# Reading a nanobody interface, one replacement at a time

Our target was a bacterial PD(D/E)XK endonuclease domain-containing protein, or possibly one domain of it: MIERANAFNTGIASEYLVLHKLYRLGLEAHLSQGNKKSIDIRVVLNDQKTLSIDVKSVRGYSSLIVNNVIARDNHFIVFVVYNNKFDEVGVIPEIFIVPSQDVVTLLTDFSGQKRIMKGKILDYKDKWEILRG

And here is the nanobody we started from: EVQLVESGGGLVQPGGSLRLSCAASGFTFIFYNMSWVRQAPGKGLEWVATISQLGILKDYVDSVKGRFTISRDNAKKSLYLQMNSLRAEDTAVYYCAKVSFDDNNAELDYRGQGTLVTVSS

In silico complex, binder last:
């Protein structure tokens, strides 16, 4: 029970953090509805082009589960890592912006569960410019 | 309209070097992986190298590993291939390609005229 509530709160907090950052960067973006979709945020670039973002988050340093990620044009995974400081609301987590095409290359298979290690994505930290057309 | 314009080919002796360039326009360059492909006389297309959107991930066909380096400049919307230690087998028309993904299926778009590399004594 506590573990499920913590995962939900972390996910919601992370989606709003990413949305907050997008608006501060001058990007129009909207939360998608539903907690089981692979798309959490849509970024509107113009009438004909959108980007999609799936937000993955963890409270600690653990690898993040990335099962069912599909390499697709204009689709990104944004990783939010709290480094055991989620409850410290003044501490800013680490954010990594990774194209879905790169995510599928960087996966590690742990007995059929696909995960991404933070060490594999360090070069993607704060790469918000990839979202600007 | 997607445009890909290759340049930098020429005649070079074995062991020499060339740097190929590709100028891209008509699409948002940073949103796509980019590749080099080549076609030797009388043969089919061969994939040579691919570079990811930010240039962080690179991959090469085994025959060019250690000799060729792919790079990109997103500000200049340009793709490059540094070719060192060239061999007669590298003789081909080289094409710049935009890589599109649809549900893990990669599709290469190589609509430029290409640039000819001839490696000959």
């Amino acid at each position: 029970m506590i573990e499920r509530a913590n995962a939900f709160n972390t996910g919601i907090a992370s989606e709003y953090l990413v949305l907050h950052k997008l608006y501060r960067l001058g990007l129009e973006a909207h939360l998608s509805q539903g907690n089981k979709k692979s798309i959490d945020i849509r970024v509107v670039l113009n009438d004909q082009k959108t980007l999609s973002i799936d937000v993955k988050s963890v409270r600690g340093y653990s690898s993040l589960i990335v099962n069912n990620v599909i390499a697709r044009d204009n689709h990104f995974i944004v990783f939010v890592v709290y480094n055991n400081k989620f409850d410290e609301v003044g501490v800013i987590p680490e954010i990594f912006i990774v194209p879905s095409q790169d995510v599928v290359t960087l996966l590690t298979d742990f007995s059929g569960q696909k995960r991404i290690m933070k060490g594999k994505i360090l070069d993607y930290k704060d790469k918000w410019e990839i979202l600007r057309g | 309209e997607v445009q890909l314009v290759e340049s930098g080919g020429g005649l070079v002796q074995p062991g020499g070097s060339l740097r190929l360039s590709c100028a891209a326009s008509g699409f948002t360059f940073i949103f796509y992986n980019m590749s080099w492909v080549r076609q030797a006389p009388g043969k089919g297309l061969e994939w040579v190298a691919t570079i990811s959107q930010l240039g962080i991930l690179k991959d090469y066909v085994d025959s060019v590993k250690g000799r060729f380096t792919i790079s990109r400049d997103n500000a200049k919307k340009s793709l490059y291939l540094q070719m060192n230690s060239l061999r007669a087998e590298d003789t081909a028309v080289y094409y710049c390609a935009k890589v599109s993904f649809d549900d893990n299926n990669a599709e290469l778009d190589y609509r430029g005229q290409g640039t000819l590399v001839t490696v000959s004594s």

Let's begin with the site. The binder's CDR1 loop lay against target residues L45, L51 and D73 and the target's C-terminal end. CDR2 covered a largely helical surface that included D102, L106, Y124 and I130, while CDR3 ran along the target loop from I70 to D73. Numbering is sequential along each chain and follows no antibody scheme.

Every structure and every effect on binding here was computed, and none was measured. Each trial made one replacement in the best design so far, which we'll call the parent sequence.

## 1. L54->F

We began in CDR2 with L54->F, which ranked far lower than the parent sequence. Leucine had nestled among target residues Y124, K127 and I130, whereas the variant could not be placed reliably on the target. Perhaps that space was too tight for a rigid ring. Leucine stayed.

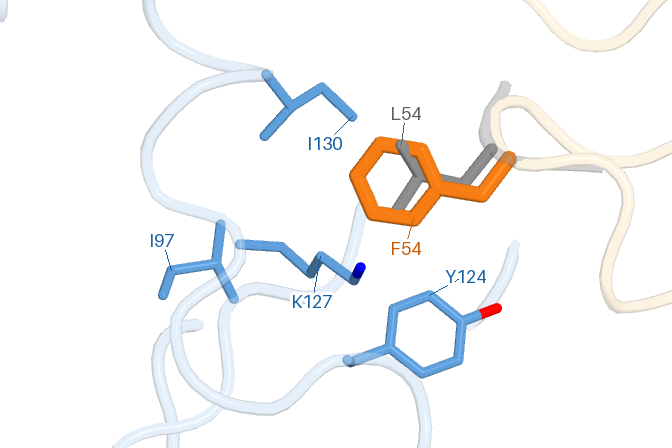
L54->F, with the old side chain in gray, the new one in orange, and target residues I97, Y124, K127 and I130 in blue. Here and below, any dashes link polar atoms that lie close in one sampled model; the text goes by what most predictions agree on, which may be fewer bonds.

## 2. F101->K

Over in CDR3, F101->K gave a far poorer predicted binder. Phenylalanine had rested against target A71, R72 and Q101 while its backbone hydrogen-bonded to D73. With lysine, no trustworthy binding arrangement emerged, suggesting that a flexible, charged chain could not stand in for the ring.

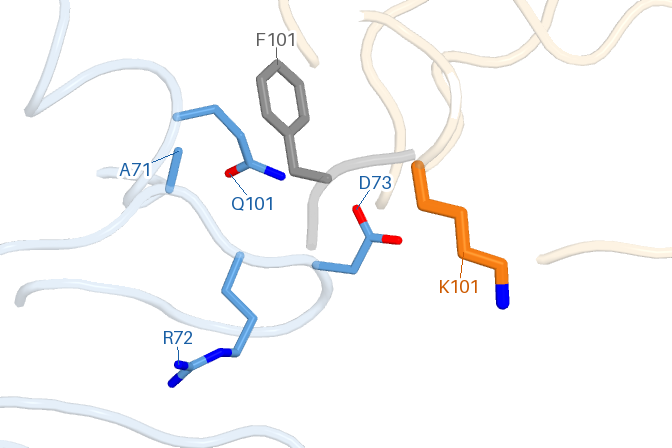
F101->K, laid onto the parent's pose, with target A71, R72, D73 and Q101.

## 3. N104->M

Further along CDR3, N104->M underperformed in silico. Methionine kept the contact with target I70 and the backbone pairing with A71, and added packing against A71 and V104. But asparagine's side-chain hydrogen bond to the A71 backbone was gone, and it may have been worth more than the added packing.

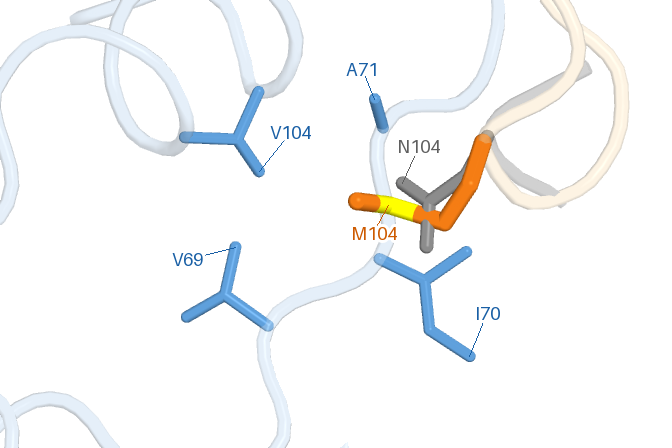
N104->M beside target V69, I70, A71 and V104.

## 4. L57->R

Back in CDR2, L57->R ranked lower. Leucine had spanned D102, T105 and L106 on a target helix. Arginine held only T105, and binder L54 also lost its contact with target Y124. You might have expected a salt bridge to target D102, but none appeared.

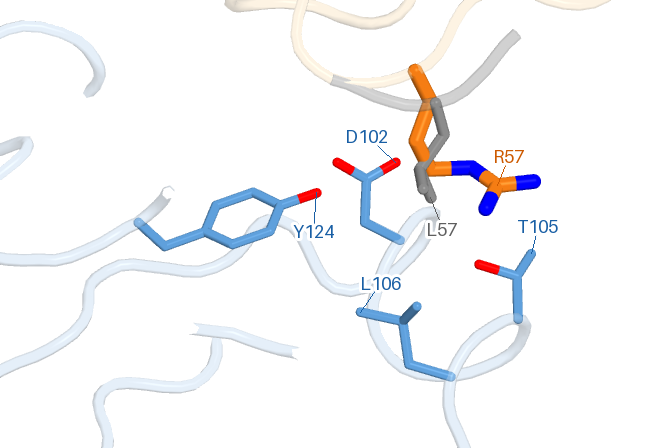
L57->R with target D102, T105, L106 and Y124.

## 5. L57->Y

What about a ring there? L57->Y was a much poorer predicted binder. Leucine's fit against the target helix gave way to an uncertain placement of the whole nanobody, possibly because tyrosine was too bulky. The parent sequence kept L57.

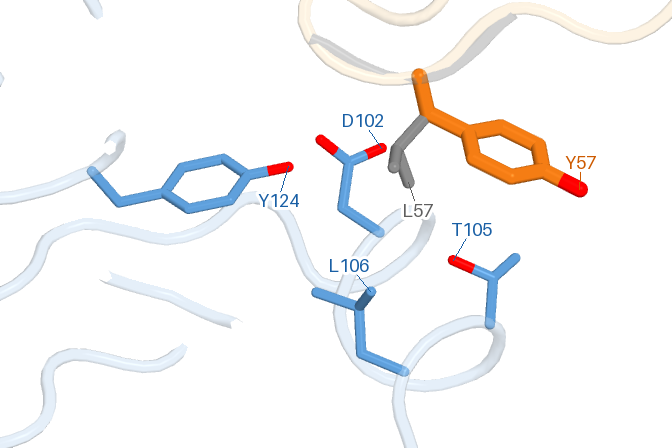
L57->Y with target D102, T105, L106 and Y124.

## 6. T28->Q

In CDR1, T28->Q ranked about level with the parent sequence and was not kept. Threonine had leaned on the target's terminal G133, while glutamine only grazed K49. Binder F31 picked up target F76, but these shifts apparently added up to little.

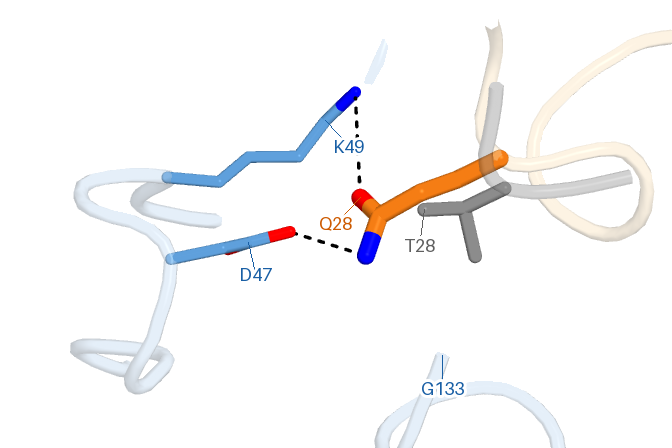
T28->Q near target D47, K49 and G133.

## 7. Q53->F

The CDR2 replacement Q53->F underperformed badly in silico. Glutamine had sat against target P99 and I130, and the variant had no dependable pose. Those neighbours are nonpolar, so the likelier trouble was the ring's size and stiffness.

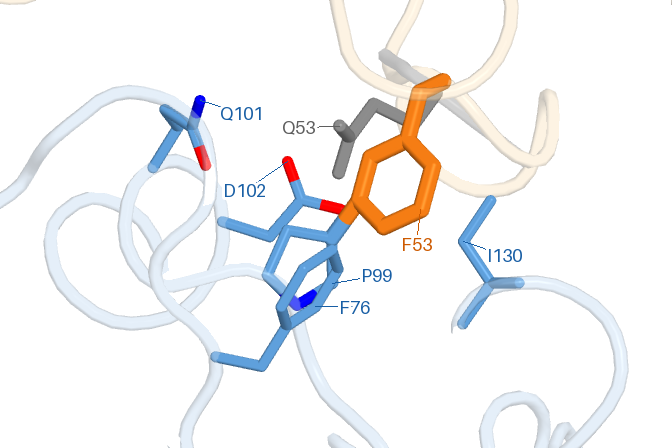
Q53->F among target F76, P99, Q101, D102 and I130.

## 8. I56->D

In the same loop, I56->D ranked far lower. Isoleucine had covered target D123 and Y124; with aspartate, the complex could not be modelled with confidence. Plausibly we paid twice, removing a nonpolar contact and bringing a negative charge close to target D123.

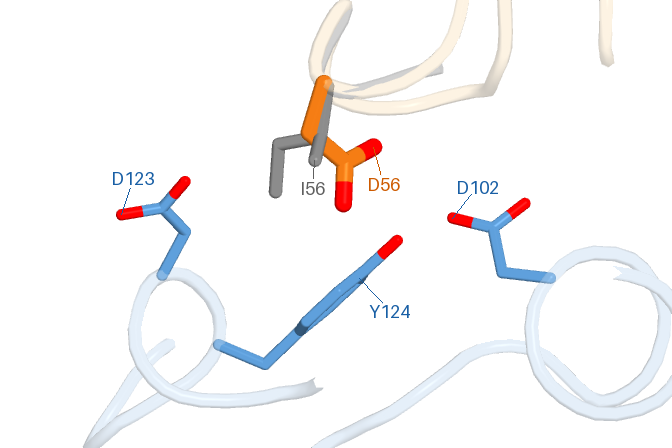
I56->D, laid onto the parent's pose, with target D102, D123 and Y124.

## 9. Q53->G

Q53->G removed a CDR2 side chain altogether and left the ranking essentially unchanged. The position lost target P99 and I130, but binder F31 gained packing with target N74 and F76 and a backbone hydrogen bond to Q101. Those gains may have offset the loss. The starting design remained the parent sequence.

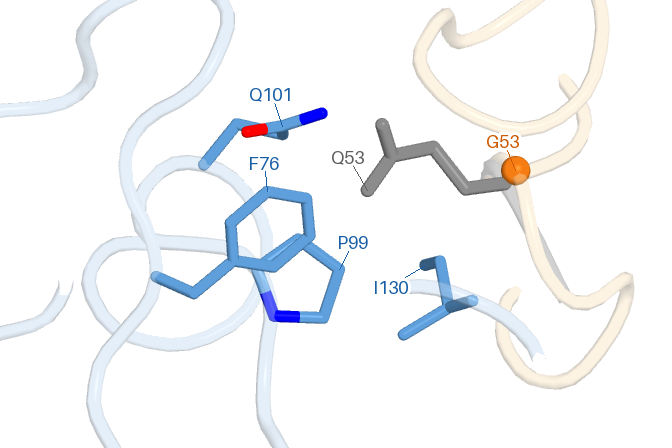
Q53->G with target F76, P99, Q101 and I130.

## 10. D102->A

Now take the binder's own D102, in CDR3. D102->A outperformed the parent sequence in silico and was carried forward. Both residues merely brushed target A71, so the local contacts don't explain the gain. Elsewhere, binder Q53 acquired a hydrogen bond to target Q101, which may have contributed.

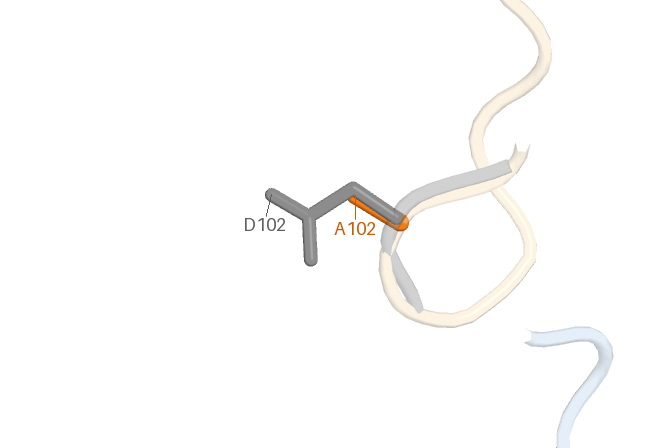
The binder's D102->A, with no target residue close enough to be drawn.

## 11. I30->L

On that new background, I30->L in CDR1 ranked about the same. Isoleucine had touched target I130 and G133, and leucine kept only I130. A hydrogen bond that the parent made between binder T28 and target K49 also disappeared. Neither loss seemed to matter much, and isoleucine stayed.

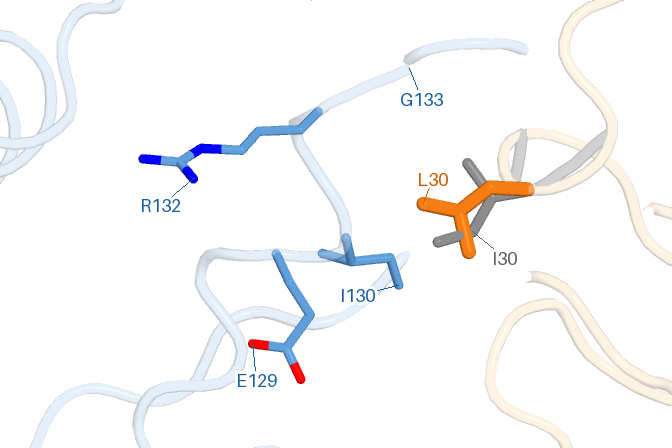
I30->L beside target E129, I130, R132 and G133.

## 12. Q53->M

Q53->M, in CDR2, was a better predicted binder and joined A102 in the parent sequence. Methionine retained target P99 and I130 and reached F76 as well. That came despite losing the hydrogen bond to target Q101 and the one between binder T28 and target K49. A flexible nonpolar chain could apparently fill a space that glycine left empty and phenylalanine fitted poorly.

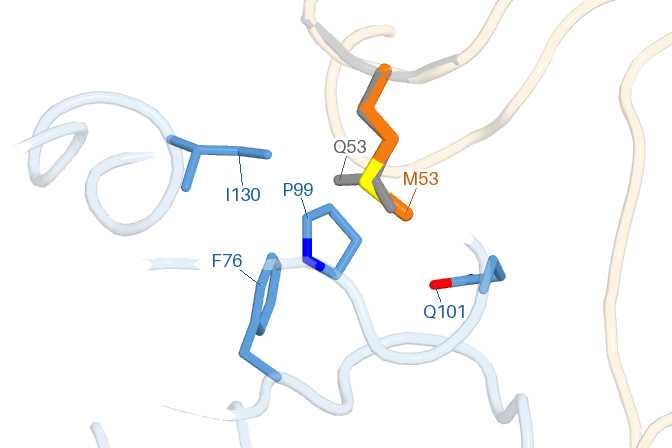
Q53->M with target F76, P99, Q101 and I130.

## 13. F101->W

Enlarging the CDR3 ring with F101->W produced a poorer predicted binder. Tryptophan preserved the packing against target A71, R72 and Q101 and the backbone hydrogen bonds with D73, so the contacts offer no explanation. The setback was smaller than lysine's, but phenylalanine stayed.

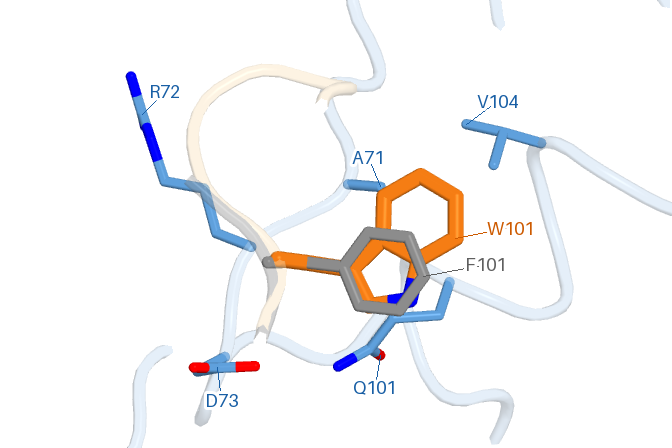
F101->W with target A71, R72, D73, Q101 and V104.

## 14. F31->L

In CDR1, F31->L ranked higher and entered the parent sequence. Phenylalanine had by then been touching target L45, K49, L51, F76 and G133; leucine kept just K49, L51 and F76. Notice that the contacts narrowed as the prediction improved. The smaller side chain may have sat more comfortably against those target strands.

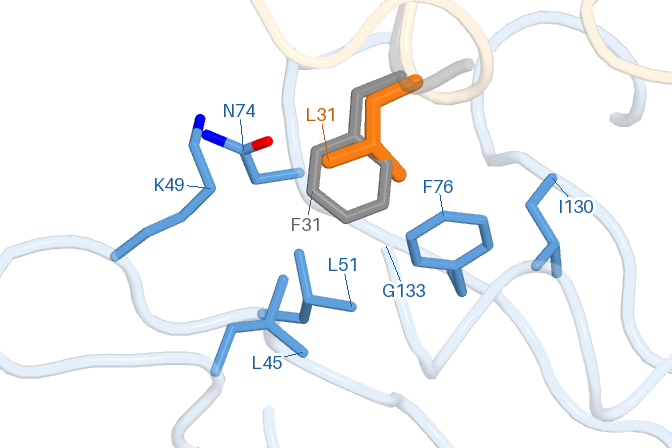
F31->L among target residues including L45, K49, L51, F76 and G133.

## 15. N33->K

Nearby in CDR1, N33->K underperformed in silico and was dropped. Asparagine had scarcely reached target Q101 and D102, whereas lysine lay against Q101 and formed a salt bridge with target D102. Why didn't that help? One possibility is that stripping water from the charges cost more than pairing them returned.

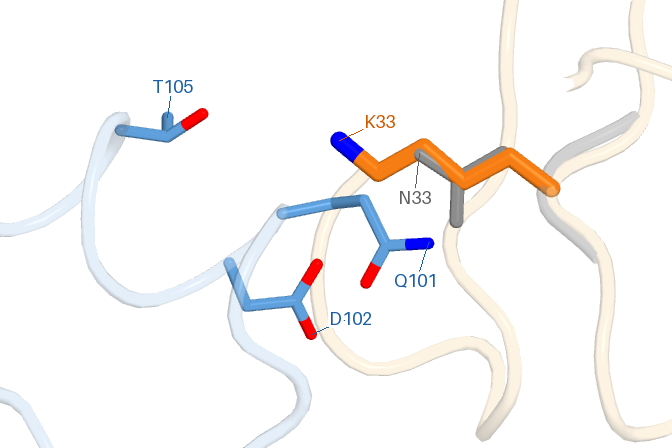
N33->K facing target Q101, D102 and T105.

## 16. L54->E

With L54->E in CDR2, the design ranked far lower. Leucine's contacts with target Y124, K127 and I130 gave way to an unreliable pose, even though K127 offered an opposite charge. Taken with the phenylalanine result, this suggested a need for both nonpolar character and modest size.

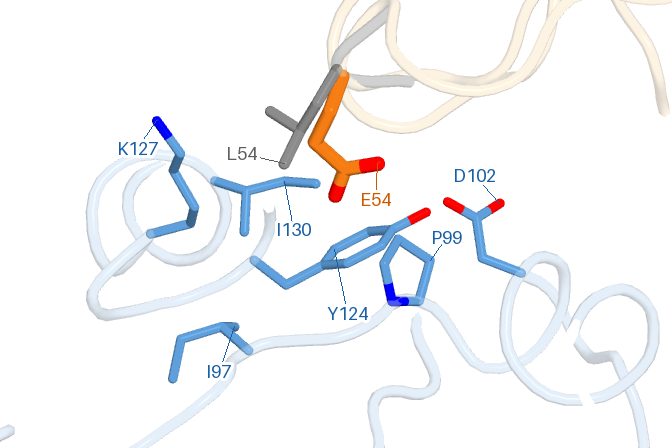
L54->E, laid onto the parent's pose, with target residues including Y124, K127 and I130.

## 17. L57->F

L57->F, also in CDR2, was a far poorer predicted binder. The ring still met target D102 and L106 but lost leucine's contact with T105. Arginine, tyrosine and phenylalanine had all fallen short here, which pointed to a preference for leucine's compact, branched shape.

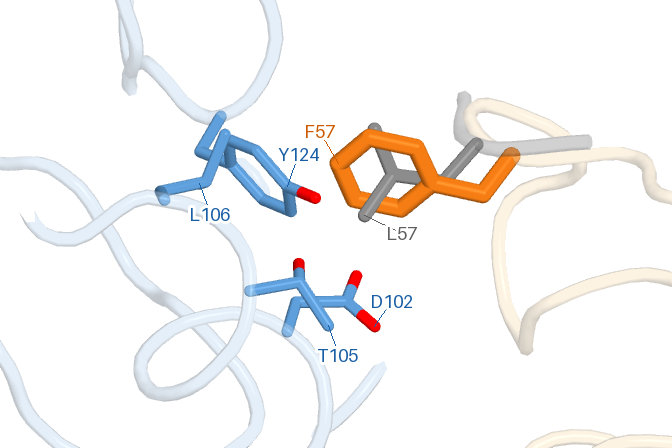
L57->F with target D102, T105, L106 and Y124.

## 18. D103->W

In CDR3, D103->W roughly matched the parent sequence in silico and was not adopted. Tryptophan stayed against target I70 but gave up aspartate's salt bridge with R72 and backbone hydrogen bond with A71. Either those bonds contributed little, or the broad ring made up for them.

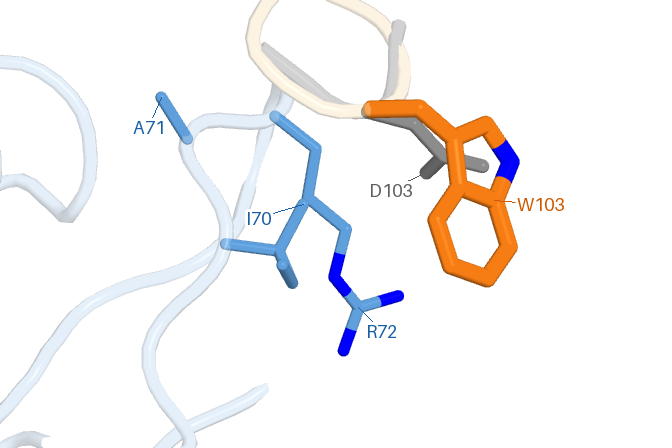
D103->W beside target I70, A71 and R72.

## The resulting design and what this target wants

The best design carried F31->L, Q53->M and D102->A, and it was a far better predicted binder than the starting nanobody: EVQLVESGGGLVQPGGSLRLSCAASGFTFILYNMSWVRQAPGKGLEWVATISMLGILKDYVDSVKGRFTISRDNAKKSLYLQMNSLRAEDTAVYYCAKVSFADNNAELDYRGQGTLVTVSS

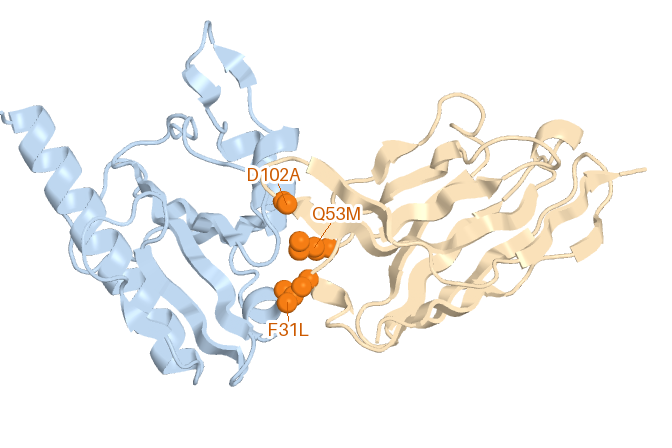
The whole final complex, with the target in pale blue, the binder in pale orange, and the side chains changed by F31->L, Q53->M and D102->A as orange spheres.

So what should you take away? The predictions favored aliphatic side chains across CDR2, which appeared to carry much of the interface. Binder L54 sat against target Y124, K127 and I130, binder I56 against target D123 and Y124, and binder L57 against the target helix bearing T105 and L106. Around target F76, they favored a flexible methionine at binder position 53 and leucine over phenylalanine at 31.

In CDR3, the predictions preferred phenylalanine at 101 and a hydrogen-bonding asparagine at 104, both along the target loop from I70 to D73, with a small, neutral alanine at binder position 102. Binder positions 28, 30 and 103 each tolerated the one replacement tried.

What they disfavored in the binder was an aromatic ring at 53, 54 or 57, a larger ring at 101, and the charged residues tried at 33, 54, 56, 57 and 101. Extra contacts, even a new salt bridge, did not guarantee a better predicted binder. On this surface, the predictions mostly rewarded nonpolar side chains of a size and shape that suited the space.